# Shaping a minibinder against an archaeal Like-Sm protein

The target is a Like-Sm ribonucleoprotein core protein from Thermoproteaceae. Its binding site consists of two helices and nearby loops, where aromatic and aliphatic side chains lie among charged ones.

Target sequence: MAFGEGARRFNAEVMGMLGRKVLVNLIGGSFYRGQLVGIDQGLNIVLVDVTNDRNERFPKVLIKSEAIRDIALVEEYIDLRELAKILEKYFPGMVKYIEETNTIIVSENVTVTEEGVKGTGLVARRVKEIYDEYVQSRKR

The starting minibinder, 63 residues long: MSRNLTPEGRRELRFLRKFADDLDELLRSPDVGSPEVQREIARHIGRIANLAELIAEDIRANQ

Predicted starting complex, target first:
């Protein structure tokens, strides 16, 4: 295998955090929560839409690598009941929410779960767009 | 351009345009005579009409 497989994997995992919501714990115990939009070679980072541990808000924060204890991805909560109501507006009469499996069925063949949208065709494409906009609106 | 609409109304207008594009694609399909495509055409027309009504409600409520 080519040299640096461990380093290549590390870089891929770090780059995979870009654009996603993170919790940044600082040395000293305080933290920032926000969207990770920049990482340099020294692992200094830039967050946007930031809230700190005192609930103060900042449009953008640069955090020096020396202050960082760890960076954790924050799982986005997707409220599928709310999403089903949104989808009903666009696909009236074609949306079913199945509480037992936490699953939305659109037009009999498009499936929406917390993991994403499954299905093909024009309906699936538009459901995917609505899903993506919903998820984006929750990153704030 | 759409300052008389709420953000939700603007989203509804955006998707009305997307459904209209999808309808146009269906109408140009070589399979347009099939019952399956005809059913999907009817569904898209219904979706467009529903969104148009929601947009009209948004305008009335935003007076």

The target offers nonpolar surface at Tyr90, Phe91, Pro92, Met94, Leu122 and Ile130, positive charge at Lys89, Arg125 and Arg126, and negative charge at Glu129 and Glu133. The binder faces the site with two helices of its own, and each mutant is made from the running best, initially the starting design. All structures and binding outcomes here are computed predictions, with nothing measured at the bench.

## 1. p.Phe19Met and p.Glu25Gln

In binder helix 1, Phe19 rests against the target's Tyr90, Phe91 and Arg126, while Glu25 grazes Leu122 and Arg125. What happens when they become methionine and glutamine?

Computed binding goes down sharply, and the mutant has no reliable placement on the target. Losing a flat ring beside two target aromatics is a plausible cause, though the changes are not tested separately.

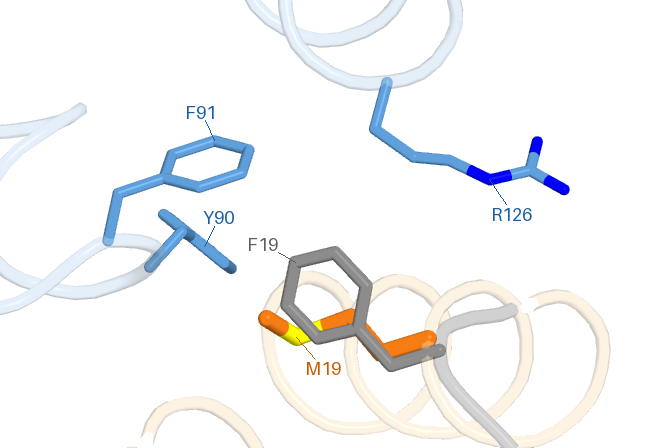
The change p.Phe19Met is overlaid on the earlier pose, with the old side chain in gray, the new one in orange and target Tyr90, Phe91 and Arg126 in blue. The close-ups each come from a single predicted structure, whose polar contacts are dashed; the discussion ignores those that don't recur across predictions.

## 2. p.Phe15Tyr, p.Asp22Arg and p.Asn50Met

In helix 1, Phe15 touches target Tyr90, Glu129, Ile130 and Glu133, and Asp22 touches Leu122 and forms a salt bridge with Arg126. In helix 2, Asn50 meets target Pro92 and hydrogen-bonds to the Lys89 backbone. How do tyrosine, arginine and methionine fare in their places?

Together they are predicted to destabilize the complex greatly, leaving its arrangement uncertain. The likeliest culprit is Arg22, which would face target Arg126 with a like charge.

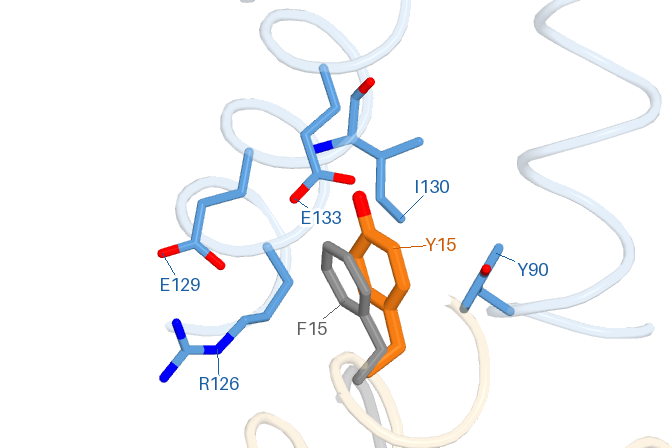
The change p.Phe15Tyr is overlaid on the earlier pose near target Tyr90, Ile130 and Glu133.

## 3. p.Lys18Leu

Lys18 in helix 1 forms a salt bridge with target Glu129, but also lies against the positive Arg126. What does an uncharged leucine do here?

Computed binding goes up, and this mutant becomes the running best. Leu18 keeps the Arg126 contact and gives up Glu129. Elsewhere, binder Arg43 gains a salt bridge with target Glu108, and binder Phe15 leaves Glu133. Relief from charge repulsion may outweigh the lost ion pair.

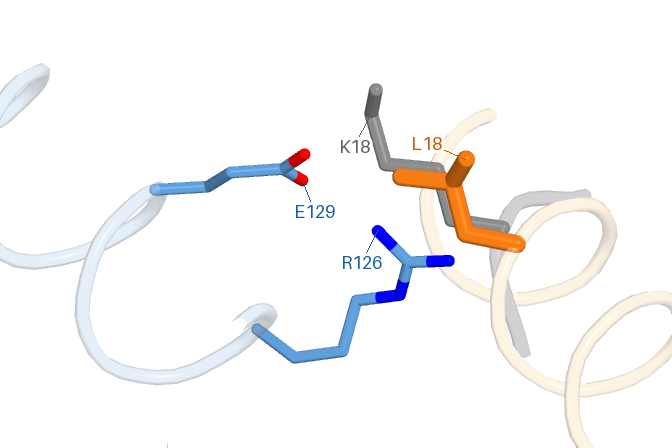
The change p.Lys18Leu appears beside target Arg126 and Glu129.

## 4. p.Leu18Tyr, p.Asp22Glu and p.Arg43Trp

Binder Leu18 touches target Arg126, while Asp22 meets Leu122 and pairs with Arg125 and Arg126. In helix 2, Arg43 lies on target Met94, hydrogen-bonds to Ser107 and pairs with Glu108. What follows if all three grow larger?

The result is a steep fall in computed binding, with no dependable pose. Tryptophan cannot keep the salt bridge, and the added bulk may crowd the interface, but no single change can be blamed.

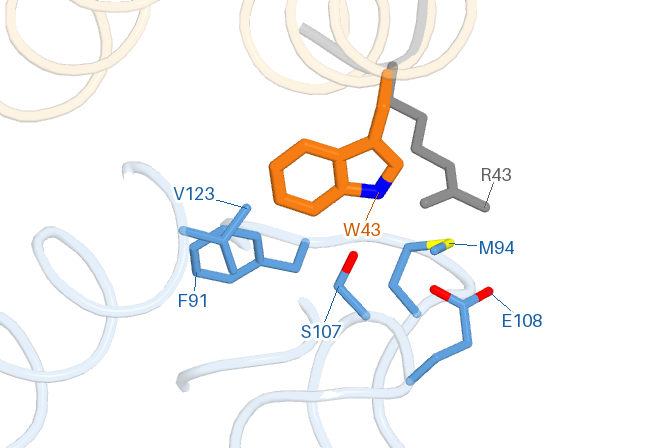
The change p.Arg43Trp is overlaid on the earlier pose near target Met94, Ser107 and Glu108.

## 5. p.Leu26Ala and p.Arg47Gln

Leu26 in helix 1 leans on target Leu122, and Arg47 in helix 2 on target Phe91. How does the interface respond to shorter side chains?

Computed binding goes down. Ala26 makes no lasting contact, while Gln47 hydrogen-bonds to the backbone of target Tyr90. Binder Leu18, Phe19 and Arg43 also lose their respective links to Arg126, Phe91 and Glu108. The new hydrogen bond apparently cannot repay these losses.

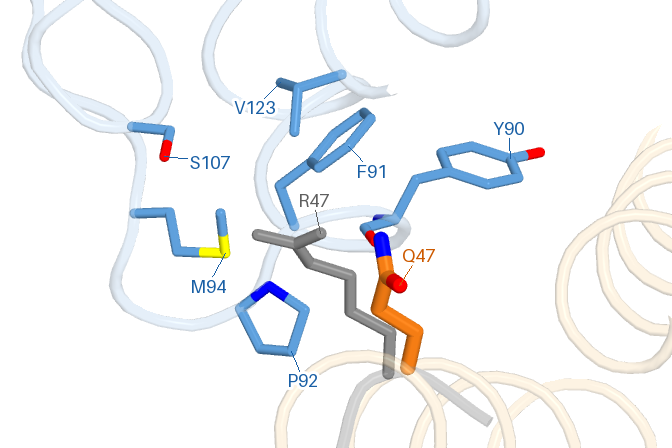
The change p.Arg47Gln appears with target Tyr90, Phe91 and Pro92.

## 6. p.Arg43Met

Binder Arg43 combines a nonpolar contact on target Met94 with polar bonds to Ser107 and Glu108. What if it becomes methionine, also flexible but uncharged?

This change is predicted to destabilize the complex. Met43 retains only the Met94 contact, suggesting that arginine's polar bonds are useful in this design.

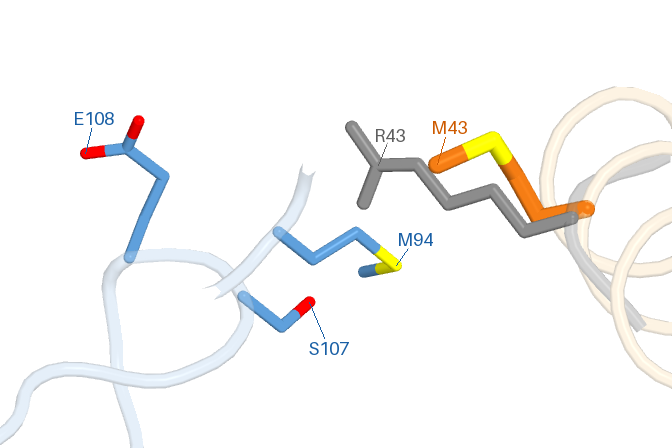
The change p.Arg43Met appears with target Met94, Ser107 and Glu108.

## 7. p.Leu26Phe

Binder Leu26 meets target Leu122, one branched hydrocarbon against another. Does an aromatic ring help or hinder?

Computed binding drops a long way. Phe26 still touches Leu122, and binder Arg43 loses its salt bridge with Glu108. These contacts do not explain so large a drop, though the ring may be an awkward fit.

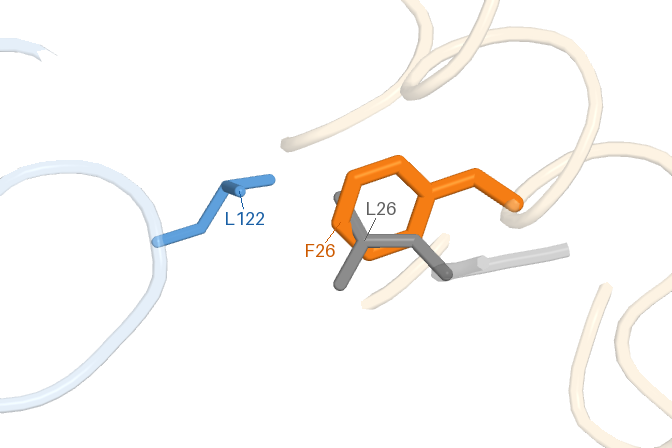
The change p.Leu26Phe appears beside target Leu122.

## 8. p.Phe15Tyr, p.Arg47Phe and p.Asn50His

Binder Phe15 now touches target Tyr90 and Ile130, Arg47 lies on Phe91, and Asn50 meets Pro92 and the Lys89 backbone. What comes of tyrosine, phenylalanine and histidine at these positions?

The trio is predicted to stabilize the complex and joins Leu18 in the running best. Tyr15 keeps the old contacts, adds target Glu129 and Glu133, and hydrogen-bonds to the latter. Phe47 covers target Phe91 and Met94, and His50 rests on Lys89 and Pro92, while binder Arg43 loses Glu108. The new hydrogen bond and broader nonpolar packing may both help, but the credit cannot be divided. Tyr15 also appears in mutant 2, so its company evidently matters.

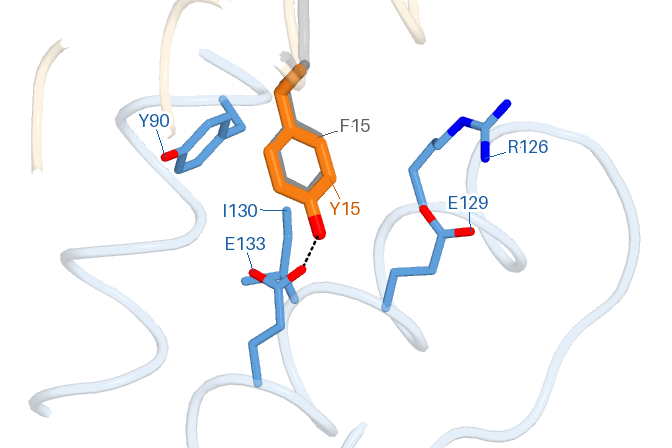
The change p.Phe15Tyr appears among target Tyr90, Glu129, Ile130 and Glu133.

## 9. p.Glu12Leu and p.His50Phe

Glu12 in helix 1 lies against target Lys89 and pairs with its charge, while binder His50 touches Lys89 and Pro92. What happens when both turn hydrophobic?

Computed binding goes far down, and no clear docking emerges. Taking two polar neighbours from Lys89 at once may leave its charge poorly accommodated.

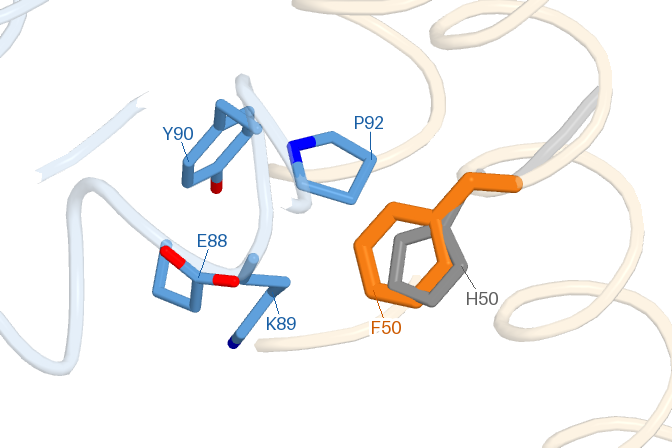
The change p.His50Phe is overlaid on the earlier pose near target Lys89 and Pro92.

## 10. p.Phe47Pro

Binder Phe47 sits on target Phe91 and Met94. How does proline's compact ring compare?

A large destabilization is predicted. Pro47 touches target Tyr90, Phe91 and Met94, and binder Arg43 reaches Val123, but binder Phe19 loses Tyr90, and Asp22 and Glu25 lose salt bridges with Arg125. Proline lacks the backbone hydrogen that helices use for bonding, so it may distort helix 2 and shift how helix 1 sits.

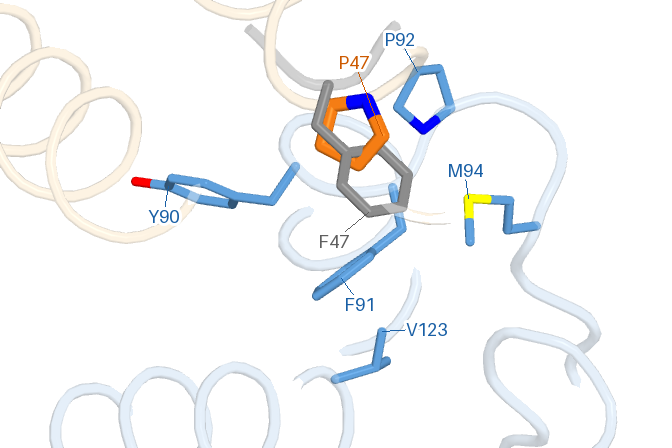
The change p.Phe47Pro appears with target Tyr90, Phe91 and Met94.

## 11. p.Phe19Trp, p.Asp22Tyr and p.Leu26Pro

Along helix 1, Phe19 contacts target Tyr90, Phe91 and Arg126, Asp22 pairs with Arg125 and Arg126, and both Asp22 and Leu26 touch Leu122. What do tryptophan, tyrosine and proline make of this stretch?

They send computed binding steeply down, and the binder's position becomes uncertain. Crowding at 19, lost charge at 22 and a disturbed helix at 26 could each contribute.

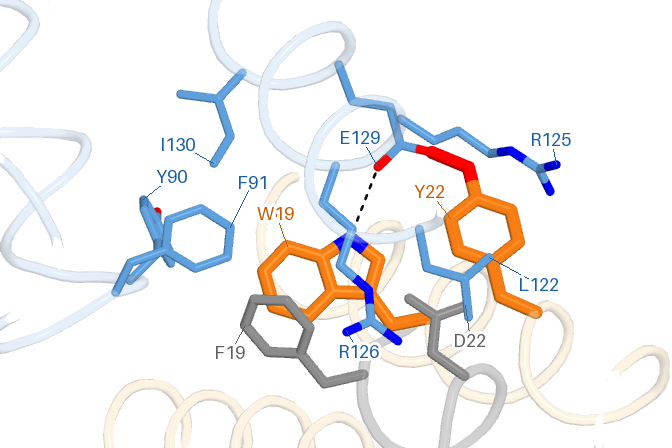
The changes p.Phe19Trp and p.Asp22Tyr appear with target Tyr90, Phe91, Leu122, Arg125 and Arg126.

## 12. p.Arg14His, p.Phe19Val and p.Arg43Ile

Arg14 in helix 1 pairs with target Glu133. Binder Phe19 meets Tyr90, Phe91 and Arg126, and binder Arg43 reaches Met94 and Ser107. Where do three smaller residues lead?

This mutant is predicted to destabilize the complex severely, with no trustworthy pose to inspect. The replacements may be too short to reach their partners, and valine is also a modest helix former.

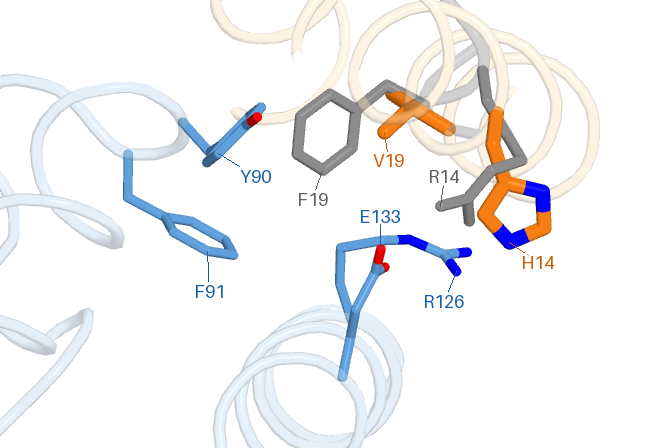
The changes p.Phe19Val and p.Arg14His appear with target Tyr90, Phe91, Arg126 and Glu133.

## 13. p.Glu40Ser and p.Leu51Phe

In helix 2, Glu40 only brushes target Val123, whereas Leu51 presses on Tyr90. What is the effect of shrinking the first and enlarging the second?

Computed binding falls heavily, and the model settles on no convincing arrangement. Crowding against Tyr90 is a reasonable guess, though the serine could also weaken the helix.

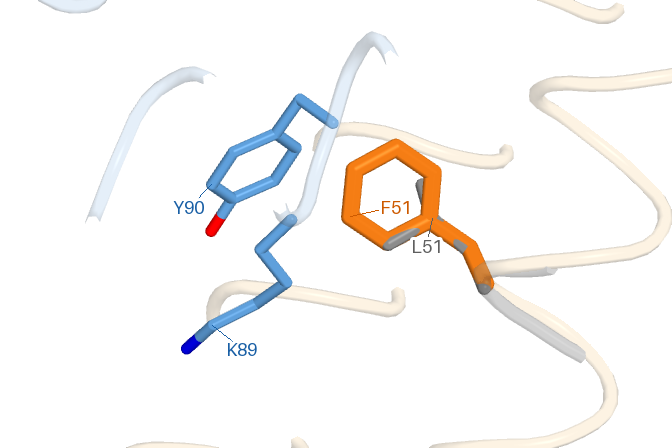
The change p.Leu51Phe is overlaid on the earlier pose near target Lys89 and Tyr90.

## 14. p.Arg11Leu, p.Glu12Asp and p.Phe47Tyr

Arg11 in helix 1 skims target Tyr90 and Glu133. Binder Glu12 pairs with Lys89, and binder Phe47 covers Phe91 and Met94. How do leucine, aspartate and tyrosine perform?

Computed binding stays about level, so mutant 8 remains the running best. Leu11 is still peripheral, Asp12 keeps the salt bridge and hydrogen-bonds to target Tyr90, and Tyr47 adds Pro92. Binder Arg43 regains Glu108. Keeping an acid and an aromatic ring probably preserves their roles, and extra contacts need not bring a gain.

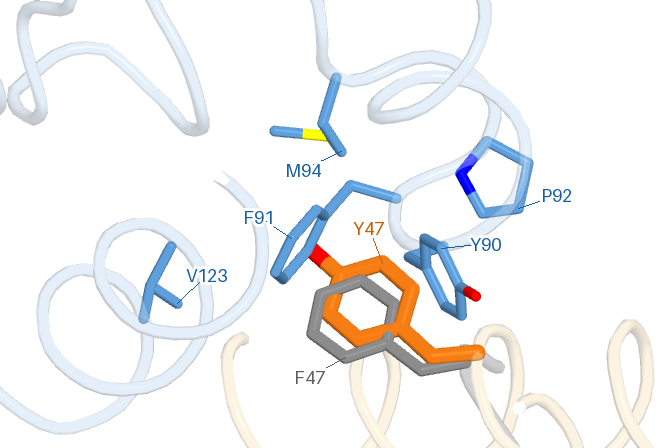
The change p.Phe47Tyr appears with target Phe91, Pro92 and Met94.

## 15. p.Glu12Trp and p.Arg43Met

Binder Glu12 forms its salt bridge with target Lys89, while Arg43 touches Met94 and hydrogen-bonds to Ser107. What if both charges give way to hydrophobic side chains?

Computed binding rises, making this the running best. Trp12 lies against target Tyr90 and Met43 against Met94, although Lys89 loses its salt bridges with binder positions 8 and 12. Aromatic packing by Trp12 may supply the gain, but it is not tested alone. Met43 may cost less than in mutant 6 because the Glu108 salt bridge is already absent.

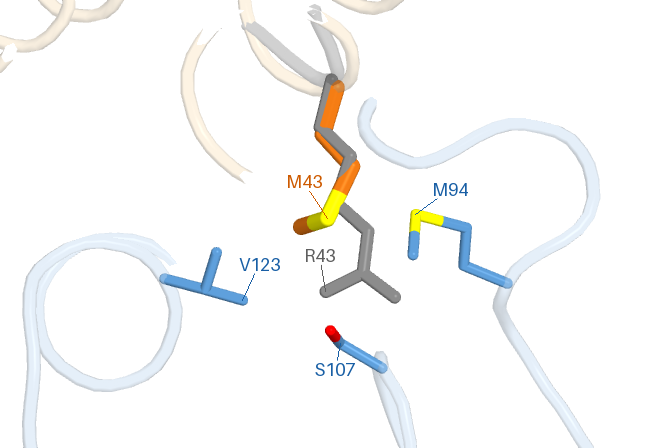
The change p.Arg43Met appears with target Met94, Ser107 and Val123.

## 16. p.Tyr15Glu

Binder Tyr15 nestles among target Tyr90, Glu129, Ile130 and Glu133, hydrogen-bonding to Glu133. How does glutamate behave there?

It is predicted to destabilize the complex strongly. Glu15 still touches Tyr90 but loses Ile130 and sits near both target glutamates. Charge repulsion and the missing ring probably act together.

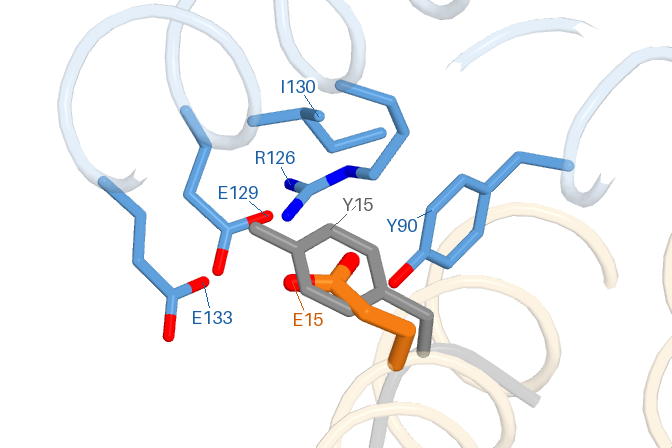
The change p.Tyr15Glu appears among target Tyr90, Glu129, Ile130 and Glu133.

## What this target wants from a binder

The overall best is mutant 15, with computed binding far above that of the start. It carries p.Glu12Trp, p.Phe15Tyr, p.Lys18Leu, p.Arg43Met, p.Arg47Phe and p.Asn50His, and its interface is predicted with confidence.

Its sequence: MSRNLTPEGRRWLRYLRLFADDLDELLRSPDVGSPEVQREIAMHIGFIAHLAELIAEDIRANQ

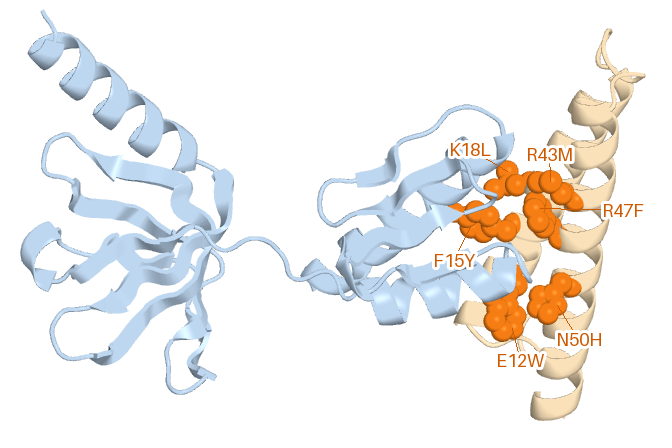
The final complex shows the target in pale blue and the binder in pale orange, with side chains that differ from the start as orange spheres.

The predictions favor aromatic and aliphatic cover for target Tyr90 and Phe91, supplied by binder Trp12, Tyr15, Phe19, Phe47 and Leu51. Phe47 extends to target Pro92, Met94 and Val123, and tyrosine appears tolerated in its place. Leucines suit binder positions 18 and 26, against target Arg126 and Leu122, while binder His50 and Leu54 meet Lys89. Position 43 covers target Met94, with arginine favored where it reaches Glu108 and methionine workable alongside Trp12.

Around this core, the favored design matches the target's charges: binder Asp22 pairs with Arg126, and binder Arg14 and the Tyr15 hydroxyl engage Glu133. Single changes argue against glutamate at 15, phenylalanine at 26 and proline at 47. Less directly, since the changes come in groups, the predictions also favor keeping Phe19, Asp22 and Leu51, and avoiding hydrophobic replacements at 12 and 50 together.